A tyrosine sits on a helix of our target, a STAS/SEC14 domain-containing protein from Pseudoalteromonas. Follow that helix and you pass an aspartate, a leucine, a glutamine and two positive charges, with a hydrophobic patch alongside. This is the surface our 89-residue minibinder faces. Every structure and every change in binding here is computed rather than measured.

Here is the target: MQTLSTSITYDESTSLVMMTLRGVVTAEDVIKTYQRANQYAQDYKSSKLLIDVTELEHNFAAIDIVSLMPKVANALQNIKLARVVSFDGYMHDLFLQKAKRFGITVENFDCFKSAKLWLSNA

And here is the starting binder: GAAEEIIELLSQFEDPDILELLMDTVVVKVKRSPNGKSPDGKAAREVLQEALDSPNFLEGLREKSKELNEKGLEMILEAVRETVEEFRQ

The two are predicted to dock like this:
Amino acid sequence: MQTLSTSITYDESTSLVMMTLRGVVTAEDVIKTYQRANQYAQDYKSSKLLIDVTELEHNFAAIDIVSLMPKVANALQNIKLARVVSFDGYMHDLFLQKAKRFGITVENFDCFKSAKLWLSNA
Amino acid sequence: GAAEEIIELLSQFEDPDILELLMDTVVVKVKRSPNGKSPDGKAAREVLQEALDSPNFLEGLREKSKELNEKGLEMILEAVRETVEEFRQ
């Protein structure tokens, strides 16, 4: 799977912006993705994002997380983010560790149920 | 000993953003190791996190590592060696 595929919807029953990423992502793609998610949240007056990255592969090195994170944090200033992840390699864990250090309200989950539950808490 | 080797390896990185990322990676690797949930693994991760919250990562780590037994220090050292090798590639 070489092409990045994205989908984004708003679930009115939960007031969640819901996004799915599949394929190969560059660091620039990550930045643009979270910028789009923030815009969508603003449009629907929501502050909660659930993103499914279980089928996502990274086309960038761990060091690139240093350069992308300030821009991602800027896009997510007012967002509570739940990430549903695979545990292949450590890149999703490293992203979480770094994002928390930048002050992003974020957690990783292995299933949608726990992610939605965490998002429903204040 | 292990504490001295940890500090020596980490001191090779002059860019504080790179050093911070390396230490973040070490935290993740200790957590994912077979003994990461053990009391020694938890203590090692707490020491690393406290050092990351210090104004000077290496001085903080040097001081806080005194609270670890040899197993905790060896878990950090193994993760540091692996991470340094990965960052050089």
């Amino acid at each position: 799977m070489q092409t990045l595929s994205t989908s984004i919807t708003y679930d009115e029953s939960t007031s969640l912006v819901m996004m799915t990423l599949r394929g190969v992502v560059t660091a620039e793609d990550v930045i643009k993705t979270y910028q789009r998610a923030n815009q969508y949240a603003q449009d629907y007056k929501s502050s909660k994002l659930l993103i499914d990255v279980t089928e996502l592969e990274h086309n960038f090195a761990a060091i690139d997380i240093v350069s992308l994170m300030p821009k991602v944090a800027n896009a997510l200033q007012n967002i509570k983010l739940a990430r549903v992840v695979s545990f292949d390699g450590y890149m999703h864990d490293l992203f979480l560790q770094k994002a928390k250090r930048f002050g992003i309200t974020v957690e990783n989950f292995d299933c949608f149920k726990s992610a939605k539950l965490w998002l429903s808490n204040a | 000993g292990a504490a001295e080797e940890i500090i020596e390896l980490l001191s090779q990185f002059e860019d504080p953003d790179i050093l911070e990322l390396l230490m973040d990676t070490v935290v993740v690797k200790v957590k994912r190791s077979p003994n990461g949930k053990s009391p020694d693994g938890k203590a090692a991760r707490e020491v690393l996190q406290e050092a990351l919250d210090s104004p000077n990562f290496l001085e903080g780590l040097r001081e806080k590592s005194k609270e670890l037994n040899e197993k905790g220090l060896e878990m950090i050292l193994e993760a540091v060696r692996e991470t340094v090798e990965e960052f050089r590639q």

That tyrosine is the target's Y90, and the binder meets it with T25, R32 and E86. Along the binder's second helix, I18 and L21 cover the hydrophobic patch, E20 and D24 pair with the target's K98 and R101, and V28 and R32 meet its D93. From the third helix, Q49 reaches the target's Q97, and L52 and D53 its R101. Each round makes a few swaps in the best design so far, the incumbent.

## Round 1: L21R and D24L

Together, L21R and D24L seem to diminish predicted affinity sharply. In the incumbent, L21 nestles against the target's I63, V66 and L94, while D24 hydrogen-bonds to its Q97 and forms salt bridges with K98 and R101. The variant cannot be placed reliably on the target. Plausibly we have two mismatches, a charge facing a greasy patch and a greasy side chain facing charges. We keep the starting design.

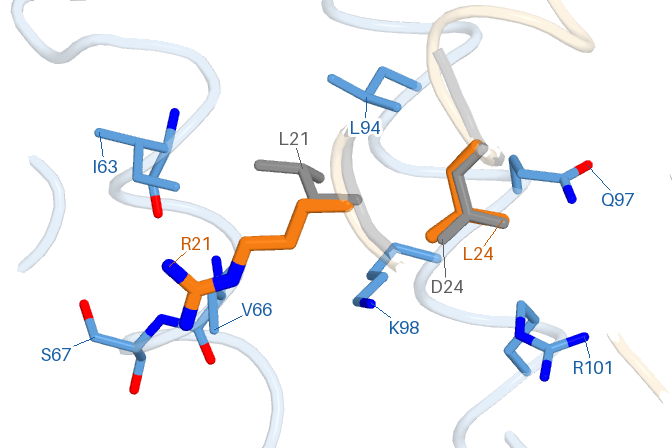
D24L and L21R laid onto the earlier pose near target I63, V66, L94, Q97, K98 and R101, with old side chains gray, new ones orange and target residues blue. These views use one predicted model apiece and draw its polar contacts as dashes; the text follows the consensus of the predictions, so the two can differ.

## Round 2: T25I and Q49N

With T25I and Q49N, the binder is now predicted to bind much more readily. Threonine 25 leaned on the target's Y90, and isoleucine rests on L94. The shorter amide at 49 keeps the hydrogen bond to the target's Q97.

Their neighbours adjust. Binder L21 trades target L94 for A62, and binder K31 gains a salt bridge to D93. Binder I18 lets go of I63, and R32 of the target's F87 backbone. A fully hydrophobic side chain probably suits L94's surroundings, though we cannot credit either swap alone. Both go into the new incumbent.

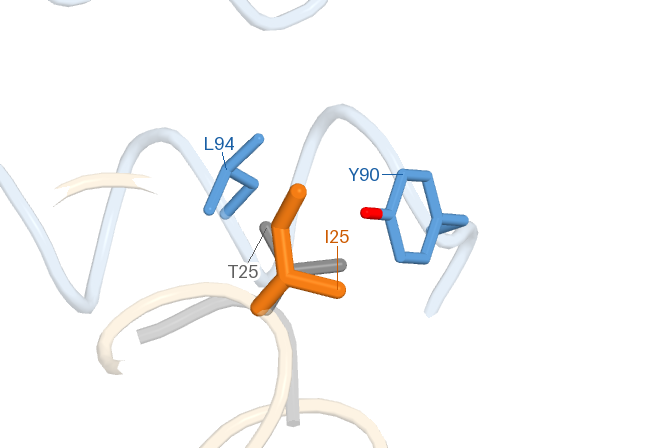
T25I beside target Y90 and L94.

## Round 3: I25F, L52D and D53Y

Next come I25F, L52D and D53Y, and predicted affinity worsens greatly. Before, I25 touched the target's L94, L52 lay against its R101 and hydrogen-bonded to it through the backbone, and D53 grazed the same arginine. Now no dependable pose emerges. Phenylalanine may be too bulky, or aspartate a poor substitute for leucine's packing surface. The incumbent stays.

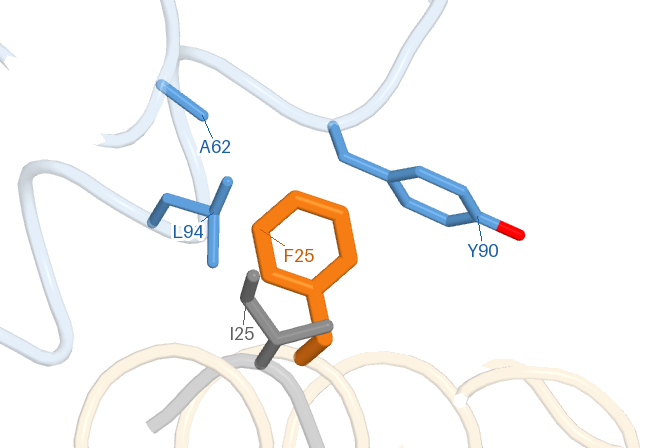
I25F among target A62, Y90 and L94.

## Round 4: D24A and R32Y

D24A and R32Y appear to cut modelled affinity steeply. Alanine cannot reproduce D24's bonds to the target's Q97, K98 and R101. Tyrosine replaces an arginine that touched the target's Y90, bonded to the D88 backbone and paired with D93. We have no trustworthy structure to inspect, but removing both charges is a likely cause. Neither swap is kept.

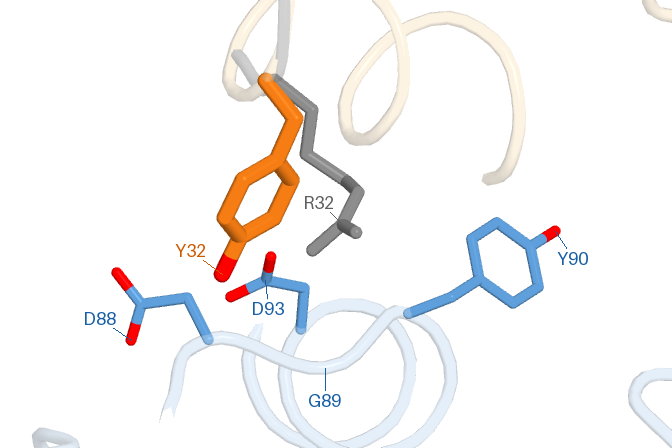
R32Y laid onto the earlier pose, near target D88, G89, Y90 and D93.

## Round 5: E20N, N49D and D53L

Make E20N, N49D and D53L, and the binder is expected to bind far less readily. E20 had paired with the target's K98 and R101, N49 had bonded to Q97, and D53 had brushed R101. The variant's placement is uncertain. Perhaps the target's basic patch misses those two acids, and a new one at 49 cannot compensate. The incumbent holds.

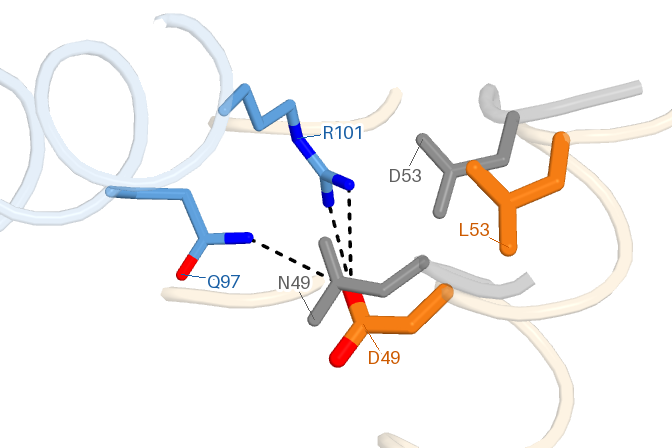
N49D and D53L with target Q97 and R101.

## Round 6: E20L and K31L

Now take E20L and K31L. Computed affinity is much worse. Position 20 goes from salt bridges with the target's K98 and R101 to no lasting contact, and position 31 from a salt bridge with D93 to a glancing touch. Leucine favors helices, but it presumably offers these charged partners little. We set both swaps aside.

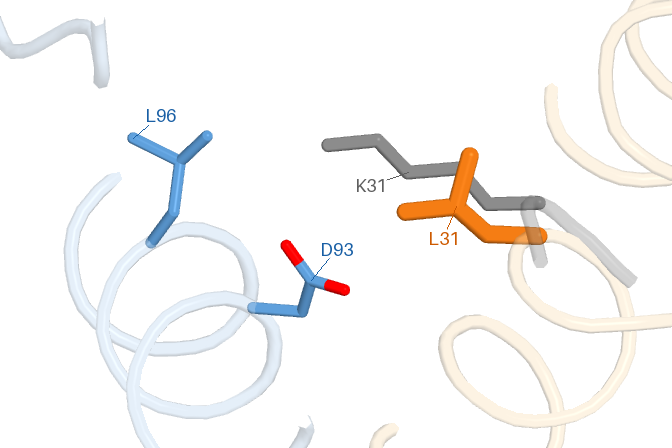
K31L near target D93 and L96.

## Round 7: V27I and R62E

V27I and R62E seem to leave predicted affinity about intact. Valine and isoleucine at 27 both rest against the target's Q97, so the extra carbon apparently adds little. Binder position 62, on the fourth helix, has no regular partner on the target with either charge. The incumbent is unchanged.

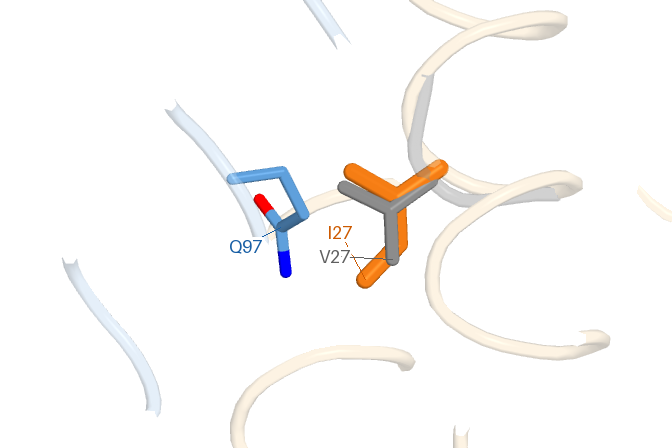
V27I next to target Q97.

## Round 8: V27N and R32H

With V27N and R32H, the binder is predicted to bind much less readily. Asparagine 27 still touches the target's Q97. Histidine 32 lies against the target's D88 and G89 and hydrogen-bonds to D93, giving up arginine's salt bridge, Y90 contact and backbone bond.

Elsewhere, binder K31 gains a salt bridge to D88 and packing against D93, and the binder's own F87 reaches target I63. But binder L21 leaves A62, and V28 and N49 both lose Q97. Those losses may outweigh the gains, and we keep the incumbent.

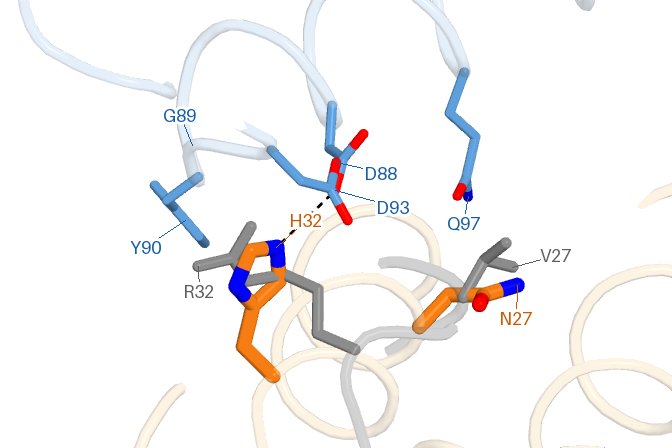
R32H and V27N with target D88, G89, Y90, D93 and Q97.

## Round 9: K64R and S65A

Next are K64R and S65A, and modelled affinity is roughly maintained. Both sit on the binder's fourth helix and make no sustained contact with the target before or after, which fits so quiet a result. Neither is carried forward.

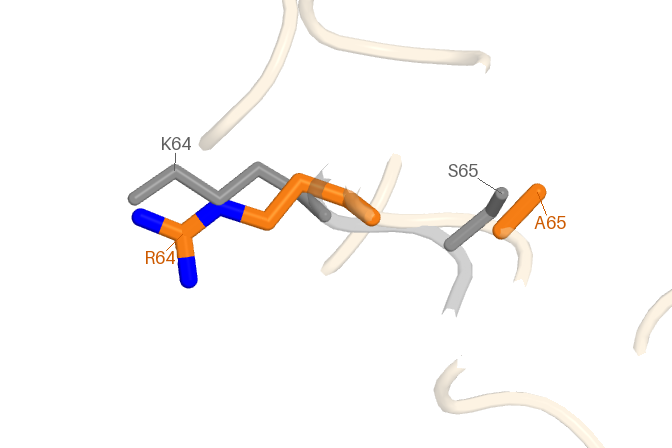
K64R and S65A, with no target residue near enough to draw.

## Round 10: L52Y and D53G

L52Y and D53G seem to diminish computed affinity. Tyrosine still lies against the target's R101, but leucine's backbone hydrogen bond to it is gone, as is the faint touch from position 53. Glycine may also loosen the third helix. The incumbent stands.

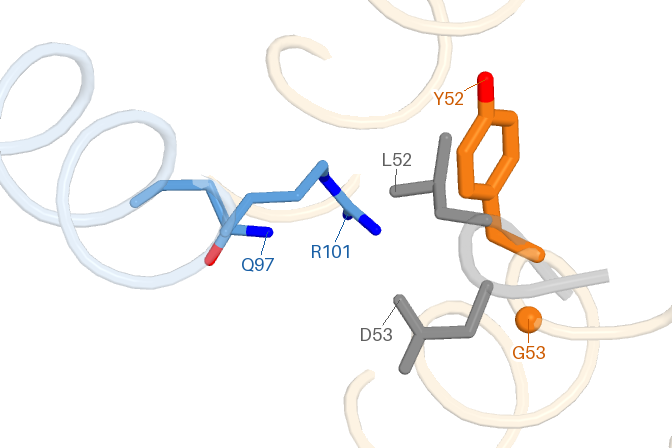
L52Y and D53G beside target Q97 and R101.

## Round 11: R32D and K37I

After R32D and K37I, the binder is expected to bind less readily. Arginine 32 engaged the target's D88, Y90 and D93, and aspartate holds none of them. It is shorter, and those two acids probably repel it. Binder position 37, in a loop, stays out of contact either way, so suspicion falls on 32, without proof. We drop both.

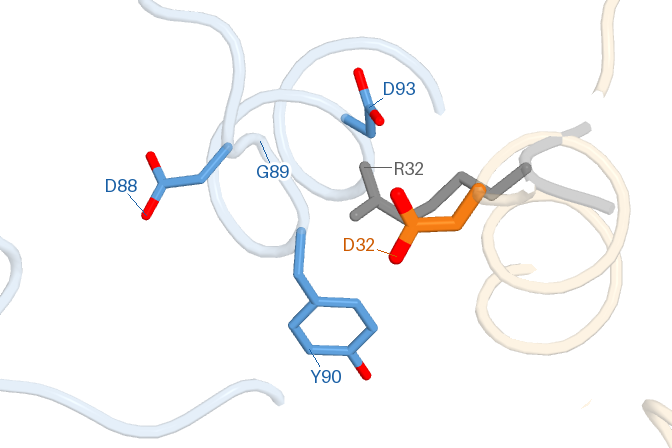
R32D near target D88, G89, Y90 and D93.

## Round 12: E20Y and L21V

Now for E20Y and L21V. Predicted affinity falls a long way. E20 had bridged to the target's K98 and R101, and L21 had covered its A62, I63 and V66. The variant finds no convincing pose. We can guess that tyrosine lacks the useful charge, that valine lacks the reach, or both. The incumbent remains.

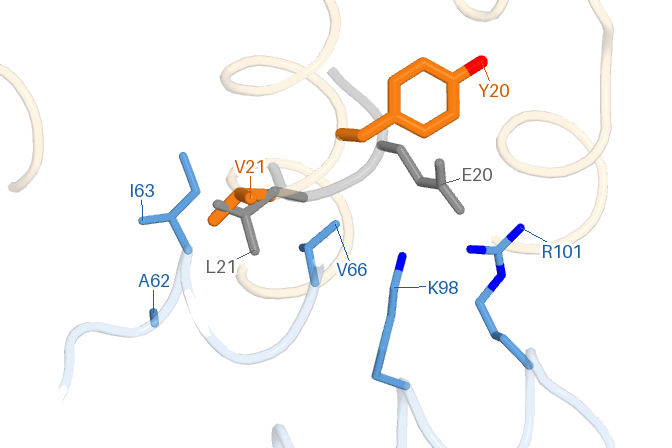
L21V and E20Y with target A62, I63, V66, K98 and R101.

## Round 13: D17E, G41A and A43R

D17E, G41A and A43R appear to enhance predicted affinity. On the second helix, aspartate 17 had no steady partner, while glutamate, one carbon longer, reaches the target's V66. Positions 41 and 43 on the third helix remain off the interface, although replacing glycine with alanine could steady that helix. Either effect might contribute, and all three swaps join the incumbent.

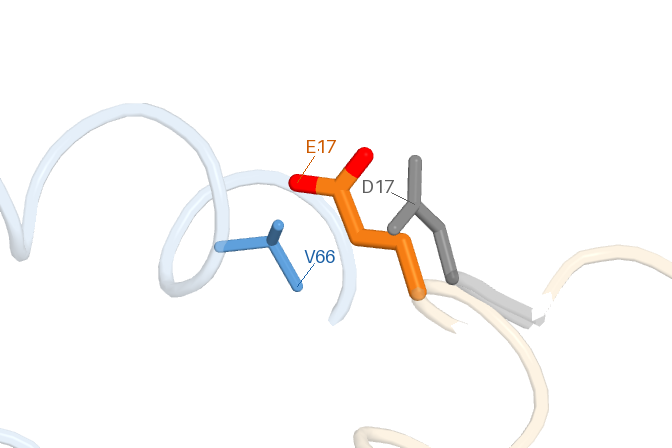
D17E beside target V66.

## Round 14: R32Q and F57H

With R32Q and F57H, the binder is now modelled as binding more readily. Arginine 32 touched the target's Y90 and formed a salt bridge with D93. Glutamine instead hydrogen-bonds to D93 and to the D88 backbone. Binder I25 picks up Y90, while E20 loses its bridge to R101.

Position 57, on the binder's fourth helix, has no persistent target contact in either form, though it could act indirectly. So a charge at 32 seems dispensable here. Both swaps are carried forward.

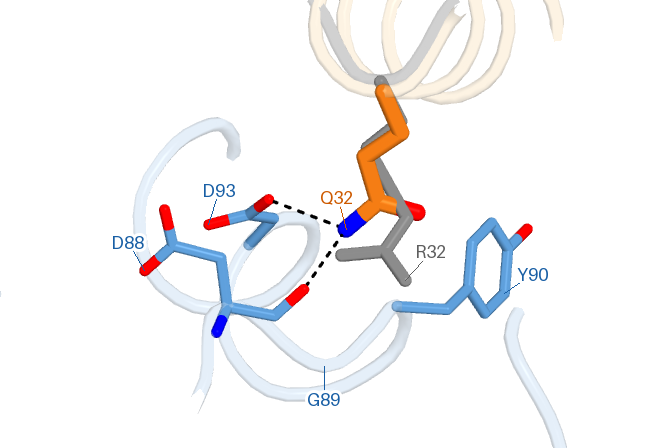
R32Q among target D88, G89, Y90 and D93.

## Round 15: V27Q and V28N

Then come V27Q and V28N, and computed affinity worsens drastically. V27 rested on the target's Q97, and V28 fitted among its Y90, D93 and L94. With two amides there, no reliable complex is predicted. Burying polar groups without good hydrogen-bond partners is costly, and that may be the trouble. We stay with the incumbent.

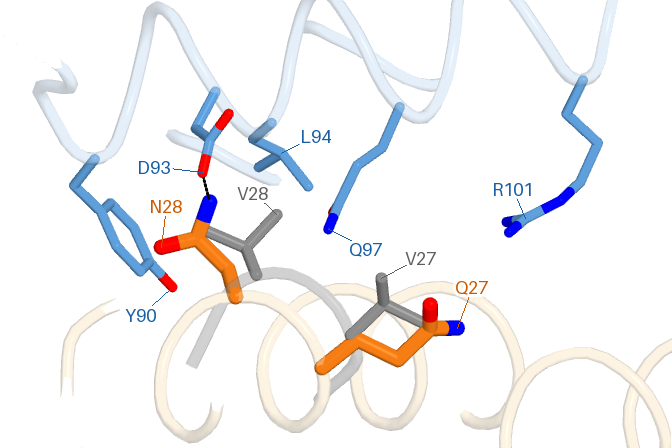
V28N and V27Q with target Y90, D93, L94, Q97 and R101.

## Round 16: D24S and K31R

D24S and K31R seem to weaken predicted affinity severely. Aspartate 24 hydrogen-bonded to the target's Q97 and paired with K98, whereas serine only skims those two, L94 and R101. Arginine 31 preserves lysine's salt bridge to the target's D93, though not its packing. Binder E20 regains bridges to K98 and R101 without rescuing the design. Losing D24 is the likelier cause, and neither swap is kept.

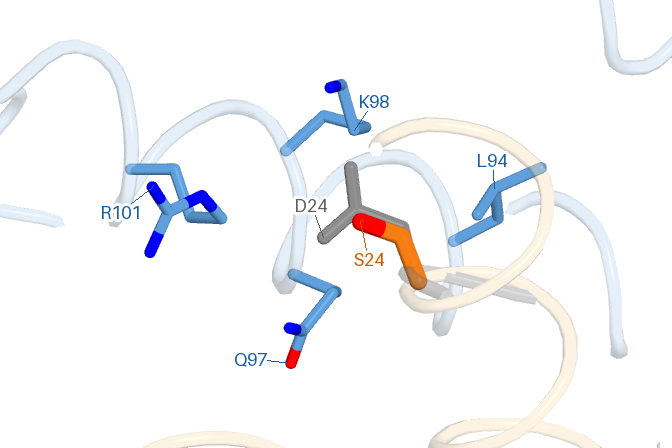
D24S near target L94, Q97, K98 and R101.

## What the target wants

The best design overall is the incumbent from round 14, predicted to bind far better than the start. It carries D17E, T25I, R32Q, G41A, A43R, Q49N and F57H.

Here is its sequence: GAAEEIIELLSQFEDPEILELLMDIVVVKVKQSPNGKSPDAKRAREVLNEALDSPNHLEGLREKSKELNEKGLEMILEAVRETVEEFRQ

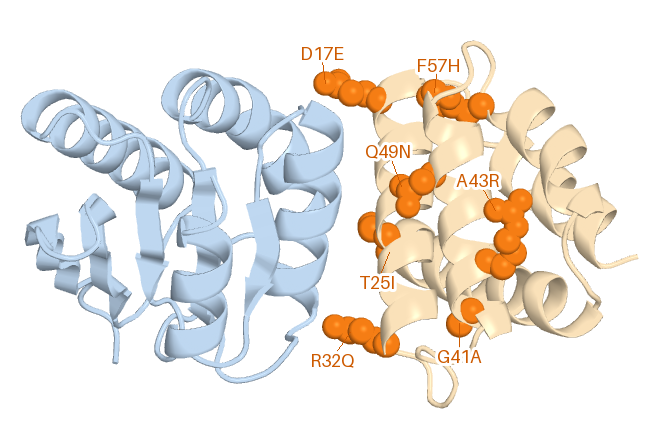
The whole final complex, with the target pale blue, the binder pale orange and side chains that differ from the start as orange spheres.

Our swaps always came in groups, so lessons about single positions are inferences. The predictions favor a hydrophobic stripe on the binder's second helix: leucine at 21 for the target's A62, I63 and V66, isoleucine at 25 and valine at 28 for Y90 and L94, and valine or isoleucine at 27 for Q97. Glutamate at 17 extends the contact with V66.

Around that stripe, they favor matched polar partners. Binder aspartate 24 serves the target's Q97 and K98, lysine 31 its D93, and glutamine 32 both D93 and the D88 backbone. On the third helix, asparagine 49 meets Q97, while leucine 52 and aspartate 53 hold R101. Glutamate 20 looks worth keeping too: it has no steady contact in the final complex, but every variant replacing it fared much worse.

What the predictions disfavor is polar or charged side chains in the stripe, a shorter residue at 21, a bulky ring at 25, an acid or a ring at 32, and hydrophobic replacements for the charges along the rim.